The starting design was an antibody Fv that sat across a largely helical face of a phosphopantetheine-binding protein from Microbacterium. Its heavy chain covered a hydrophobic patch, while its light chain lay along a neighbouring acidic stretch. All structures and binding outcomes here were computed, and none was tested experimentally.

Target: MSIDQISTDSSHVATSIRDYMTSGMSSPSAQALTDDDNIFELGFVTSLFAMQLLDFVEEEFSVEIPDDEITLANFSSVARLTALVTRLRDDHAA

Starting design: VH: QVQLLESGAELARPGASVKLSCKASGYTFDIDEAQWVRQRPGQGLEWIGAIFVQNGVTRYSQKFKGKATLTADTSSSTASMQLSSLASEDSAVYYCARIQGRNSYWGQGTSVTVSS VL: DIQMTQSPSSLSASLGGKVTITCKANQDIKKNLAWYQHKPGKGPRLLIYYSYKLQSGISSRFSGSGSGRDYSFSISNLEPEDAATYYCLQYGSEPYTFGGGTKLEIK

Here is the predicted structure of the unmutated complex.
């Protein structure tokens, strides 16, 4: 797999997650959000929104997130959730 | 699994306040949200609001703003709801639910009766 | 607030039969819809979440489907214990809102 293909796949994952996260926010908050912003510390969302993210991600990217990885750390930002999804897709054969 | 212990039935006079509690025991995740739902006699279920236990962030249905106040105590894994300025229309069964990661747990319900 | 229209409000069915209940949202809720069973004197019981996902420990006689605004819930091979009131709950936008409920009687 080329570097360009890996970068494109991760960018697509990040874009999809970003679009989903911001669709649940007010317009000014959505425009200000960066991929590293912690959405729980910023007070934008509740833990039930994390459950919505879980179901979206599992369906959209055909992954199964282990229960012990359903954590604030992994679900707190676009970047962190993208990293989790990317890692799980890479680990699928295991 | 997780077991929920809800506080007991309440009988109150109009204008009083009551505080209902919902304690979780067993294994828990750091994603833990308490939700509160009520059912008035002969009516369906109504969502009241929710609190994220770890940081205390609350959300309320507009109908219950000013009526319900949600708090949480992480050391005891207890979520509480105070109902203020009670009136006869507040007589209902109140349910607590805990959403912990992928899992959802519901209590048995706490009856609140406001005397006329 | 998102309004949920649940149909029918009540129904009767025979043992071993099948029933279908519907909920329609007045806007897209992106499959963030759950189905609950509620019996008098007990807490609500989650059956289905995310439109179609079966909760752990729940019989596969229960099923759900739908997307956008339109959602369905079915119970196959009805048993006496299925007599209850069933509710949909949308959790796609706050405040979360229940449908009006469907009271199921088993004859």

Numbering is sequential along each chain; binder residues carry H: (heavy) or L: (light), and target residues have no prefix. H:Asp30, H:Ile31 and H:Phe52 gathered around Leu72. From CDR-H3, H:Arg102 lay across Met51, Leu54 and Ile70, formed salt bridges with Glu58 and Asp67, and hydrogen-bonded to the Ile65 backbone. Light-chain lysines and tyrosines faced Asp55, Glu58 and Glu59. This design was the first baseline.

With H:G101F, H:R102L and L:Y49K, predicted affinity fell relative to the baseline. The mutations removed the salt-bridging arginine and a framework tyrosine that had rested on Asp55. The mutant could not be placed reliably, so its contacts were unknown.

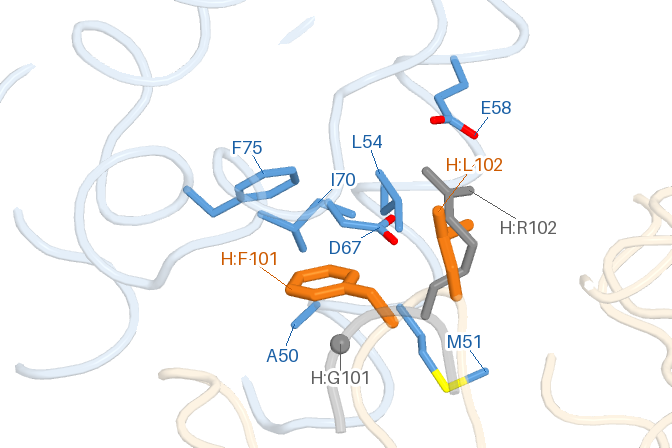
H:R102L and H:G101F near Met51, Glu58 and Asp67, with old side chains gray, new ones orange and target residues blue. Each close-up shows one of several predicted models, with close polar atoms joined by dashes; some don't hold up in repeat predictions, and the text doesn't count them.

The H:E33N, H:G101A, H:R102Q mutant was expected to bind far less tightly than the baseline. Glutamine lacked the charge to pair with Glu58 and Asp67, and the glutamate that had bonded to Thr46 was also replaced. Again no dependable pose emerged, leaving the cause uncertain.

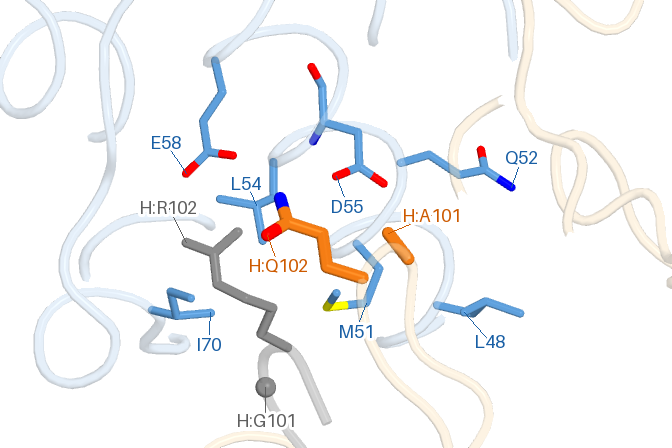
H:R102Q and H:G101A laid onto the earlier pose, beside Met51, Leu54, Glu58 and Ile70.

Swapping in H:D30H, H:F52I and L:N32E left a roughly equal binder in the model. H:His30 traded contact with Leu72 for hydrogen bonds to the Asp67 and Ile70 backbones, and H:Ile52 moved to Phe40. L:Glu32 lost the bond to Tyr20 and brought a negative charge near Asp55. Gains and losses may have cancelled, and the baseline stayed.

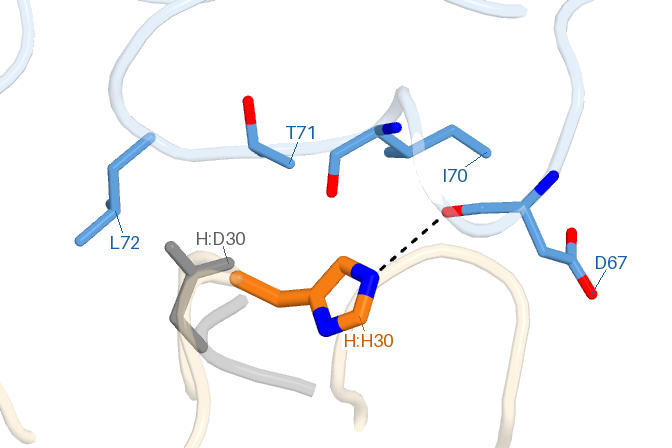
H:D30H with Asp67, Ile70, Thr71 and Leu72.

For H:I99V, the computed effect was negligible. Isoleucine had only grazed Leu48 and Met51, and the shorter valine still brushed Met51, so little packing seemed to be at stake. The mutation was not kept.

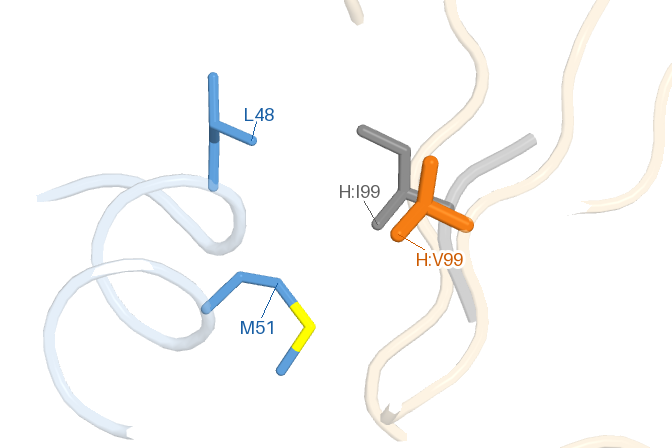
H:I99V beside Leu48 and Met51.

The binder with H:R102L alone was a weaker predicted hit than the baseline. Leucine preserved the packing against Met51, Leu54 and Ile70 but gave up the salt bridges to Glu58 and Asp67 and the bond to the Ile65 backbone. This suggested that covering the hydrophobic surface was not enough, and that arginine's charged tip contributed too.

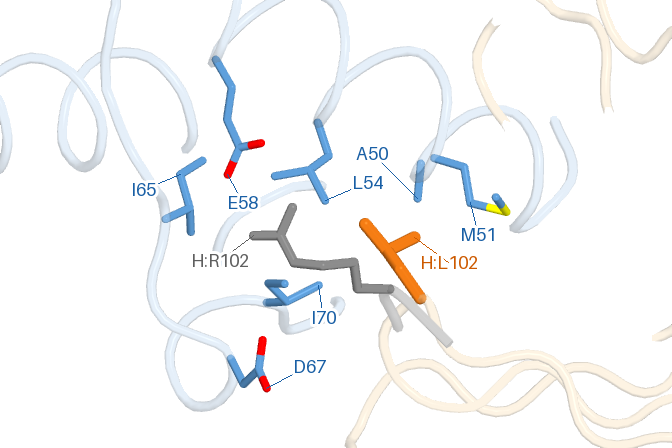
H:R102L among Met51, Leu54, Glu58, Ile65, Asp67 and Ile70.

Together, H:F29S, H:N55L and H:N103R were predicted to strengthen binding greatly. In CDR-H1, H:Ser29 bonded to the Ile70 backbone, where phenylalanine had made no lasting contact. In CDR-H2, H:Leu55 settled against Phe40, Glu41 and Leu72, whereas asparagine had merely skimmed Phe40. Neither residue at H:103 engaged the target steadily, but H:Ile31 gained Phe40 and Phe75. Fuller burial of the hydrophobic patch plausibly helped, though no single mutation could be credited. This mutant became the baseline.

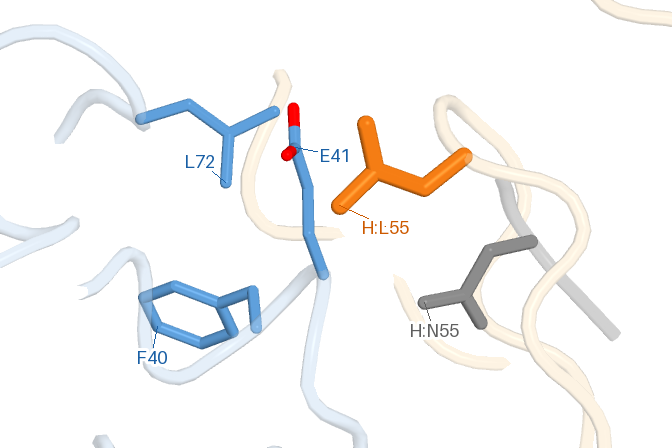
H:N55L with Phe40, Glu41 and Leu72.

Following H:F52N, H:L55N and H:I99M, modelled affinity dropped below the new baseline. The asparagines surrendered nearly all the packing these positions had made on Phe40 and Leu72, as might be expected of small polar groups. H:Met99 lost contact where isoleucine had by now engaged Ser47, Leu48 and Met51. New light-chain contacts apparently did not compensate.

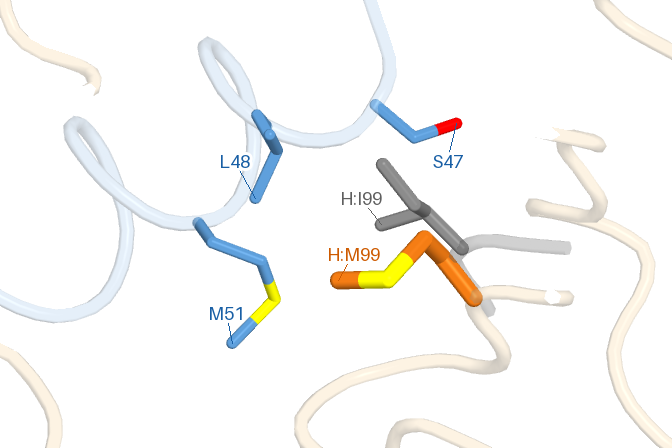
H:I99M near Ser47, Leu48 and Met51.

The H:I31S, H:R102L, L:K30Y mutant was predicted to bind much more weakly than the baseline. H:Ile31 had nestled among Phe40, Ile70, Thr71, Leu72 and Phe75, whereas serine scarcely reached Leu72. H:Leu102 again forfeited the salt bridges, and L:Tyr30 lost the lysine's bond to the Ser23 backbone. Hydrophobic and polar losses probably added up.

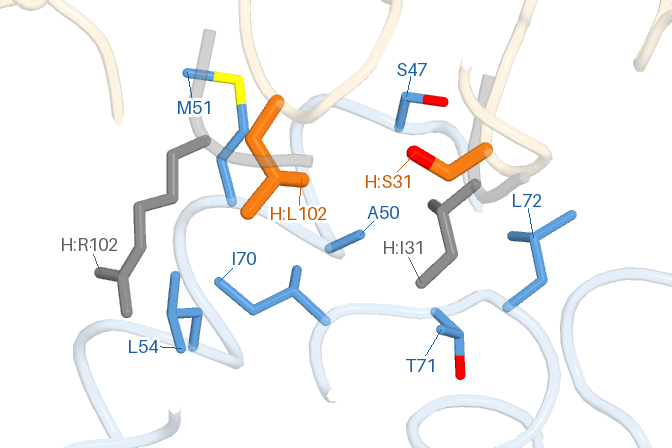
H:R102L and H:I31S with Met51, Leu54, Ile70, Thr71 and Leu72.

Introducing H:F52L, H:G101D and L:G92L left a far weaker binder by prediction. H:Leu52 hardly reached Phe40 and Leu72, and H:Asp101 sat close to Asp67, where repulsion was likely. The backbone bond from L:92 switched from Ser26 to Gln52. The whole pose shifted, making these effects hard to separate.

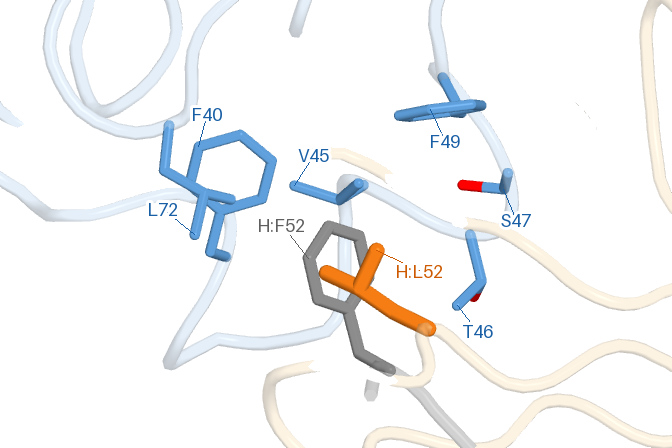
H:F52L with Phe40, Thr46, Ser47 and Leu72.

For L:Y96E, in CDR-L3, the computed verdict was favorable. Tyrosine had packed against and bonded to Thr46, which glutamate only brushed, so the local contacts did not explain the gain. The benefit may have been indirect: H:Glu33 gained a hydrogen bond to Ser47 and H:Phe52 leaned on it, although H:Ile99 lost its backbone bond there. The mutation joined the baseline.

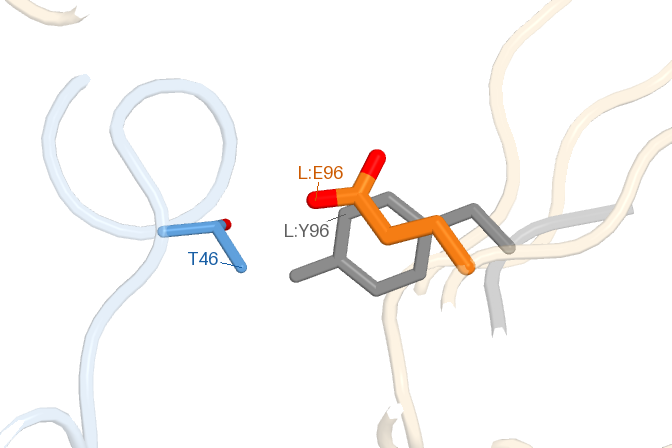
L:Y96E beside Thr46.

The binder with H:V57I, L:N32Q and L:G92Y was a stronger predicted hit than that baseline. L:Gln32 kept the bond to the Gly24 backbone and exchanged one to Gln52 for packing against Phe49. L:Tyr92 retained the backbone bond to Ser26 while adding a side chain against Gly24 and Ser26. H:Ile57 eased away from Glu41. The added light-chain packing was a plausible explanation, and all three mutations were carried forward.

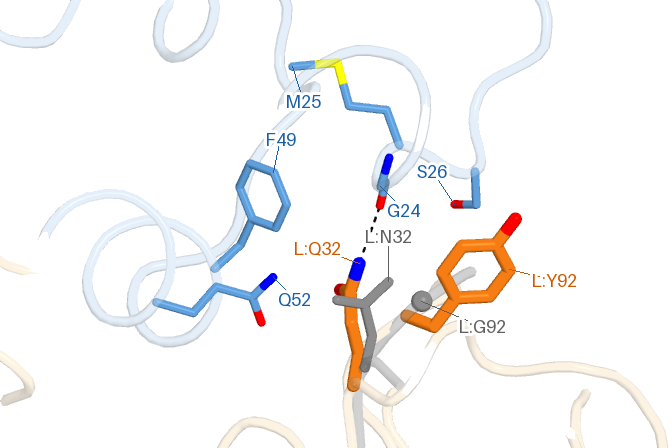
L:N32Q and L:G92Y with Gly24, Met25, Ser26, Phe49 and Gln52.

Combining H:R59Y, H:G101H and L:L89V was predicted to weaken binding sharply. H:His101 made new contacts with Asp67 and Ile70, but H:Tyr59 lost the arginine's packing on Thr46, and L:Val89 lost a faint touch on Leu48. H:Ser29, H:Ile31 and H:Glu33 also shed contacts, so disturbance of CDR-H1 may have outweighed what histidine added.

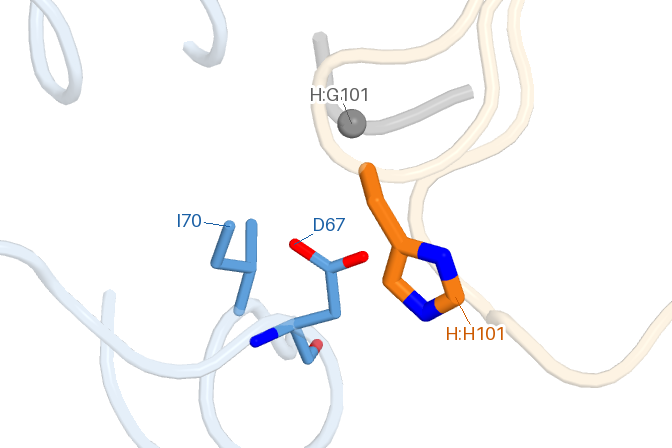
H:G101H beside Asp67 and Ile70.

After L:Y50L, L:K53R and L:Y91L, computed affinity decreased from the baseline. L:Leu50 still met Gln52, and L:Arg53 added a salt bridge to Asp55. L:Leu91, however, held only Leu48, whereas tyrosine had also covered Phe49 and hydrogen-bonded to Gln52. Losing that tyrosine seemed the likeliest cost, though it was not tested alone.

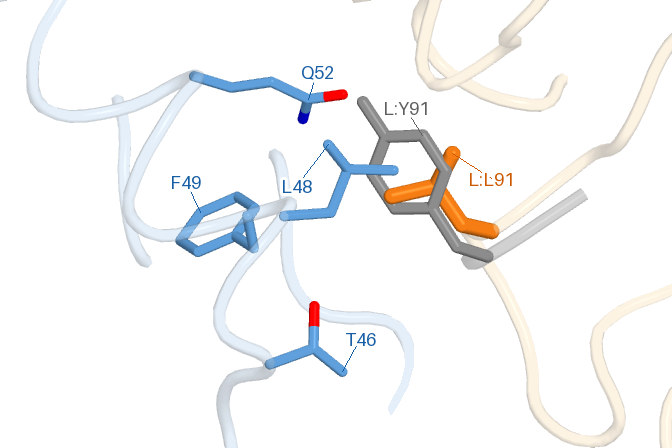
L:Y91L with Thr46, Leu48, Phe49 and Gln52.

The H:I31L, H:L55Y, L:Q32Y mutant was expected to bind less well than the baseline. H:Leu31 touched Ala50 and Leu72 but let go of Phe40, Ile70, Thr71 and Phe75. H:Tyr55 still covered Phe40 and Leu72, while L:Tyr32 left Gly24 and Phe49 for Tyr20, Gln52 and Asp55. The Fv shifted, perhaps to accommodate the larger rings.

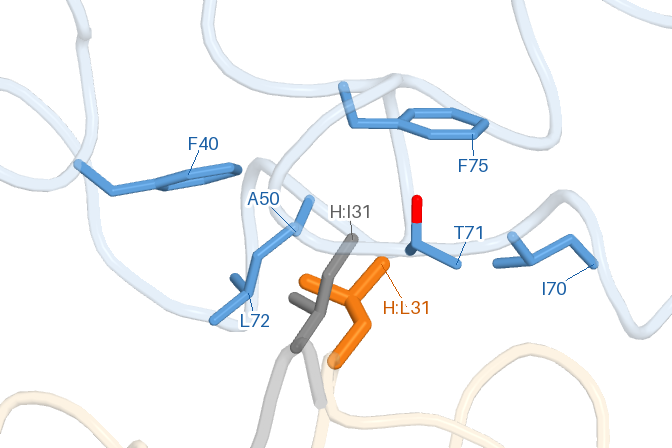
H:I31L among Phe40, Ala50, Ile70, Thr71, Leu72 and Phe75.

Swapping in H:I31M, H:Q54F and H:G101K left predicted binding about level with the baseline. H:Met31 lost Phe40 and Leu72 but kept Ile70, Thr71 and Phe75 and added Ala50. H:Phe54 made less contact with Leu72 than glutamine had. H:Lys101 lay against Ile70 and the oppositely charged Asp67, possibly offsetting those losses. These mutations were not kept.

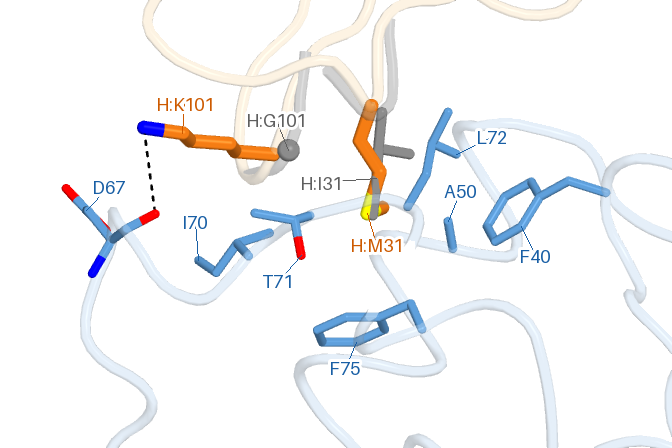
H:I31M and H:G101K with Phe40, Ala50, Asp67, Ile70, Leu72 and Phe75.

The best design overall therefore carried H:F29S, H:N55L, H:V57I, H:N103R, L:N32Q, L:G92Y and L:Y96E. It was predicted to bind far better than the start, with a confidently modelled interface in which H:Arg103 now also formed a salt bridge with Asp67.

Final design: VH: QVQLLESGAELARPGASVKLSCKASGYTSDIDEAQWVRQRPGQGLEWIGAIFVQLGITRYSQKFKGKATLTADTSSSTASMQLSSLASEDSAVYYCARIQGRRSYWGQGTSVTVSS VL: DIQMTQSPSSLSASLGGKVTITCKANQDIKKQLAWYQHKPGKGPRLLIYYSYKLQSGISSRFSGSGSGRDYSFSISNLEPEDAATYYCLQYYSEPETFGGGTKLEIK

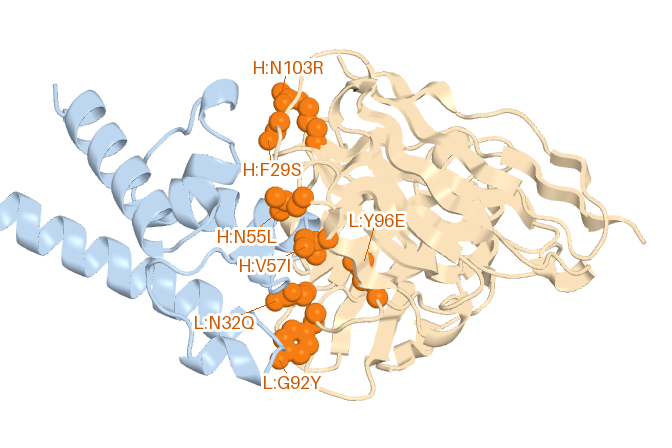
The final complex, with the target pale blue, the binder pale orange and side chains that differ from the start as orange spheres.

For this target, the predictions favored hydrophobic cover over Phe40, Ile70, Leu72 and Phe75, supplied by H:Ile31, H:Phe52 and H:Leu55, with a small hydrogen-bonding residue at H:29 alongside. They favored arginine at H:102, long enough to cross Leu54 and Ile70 and charged to pair with Glu58 and Asp67. On the light chain, the preferred design had tyrosines at L:91 and L:92 and glutamine at L:32, spanning Leu48, Phe49, Gln52 and the Gly24 to Ser26 segment, while L:Tyr49 and L:Lys53 met the acidic helix. Glutamate was preferred to tyrosine at L:96.

The clearest thing to avoid was losing the charge at H:102. On the less direct evidence of combined mutations, the predictions also disfavored small polar residues at H:31, H:52 and H:55, an acid at H:101 beside Asp67, and leucine in place of H:Ile31, H:Phe52 or L:Tyr91.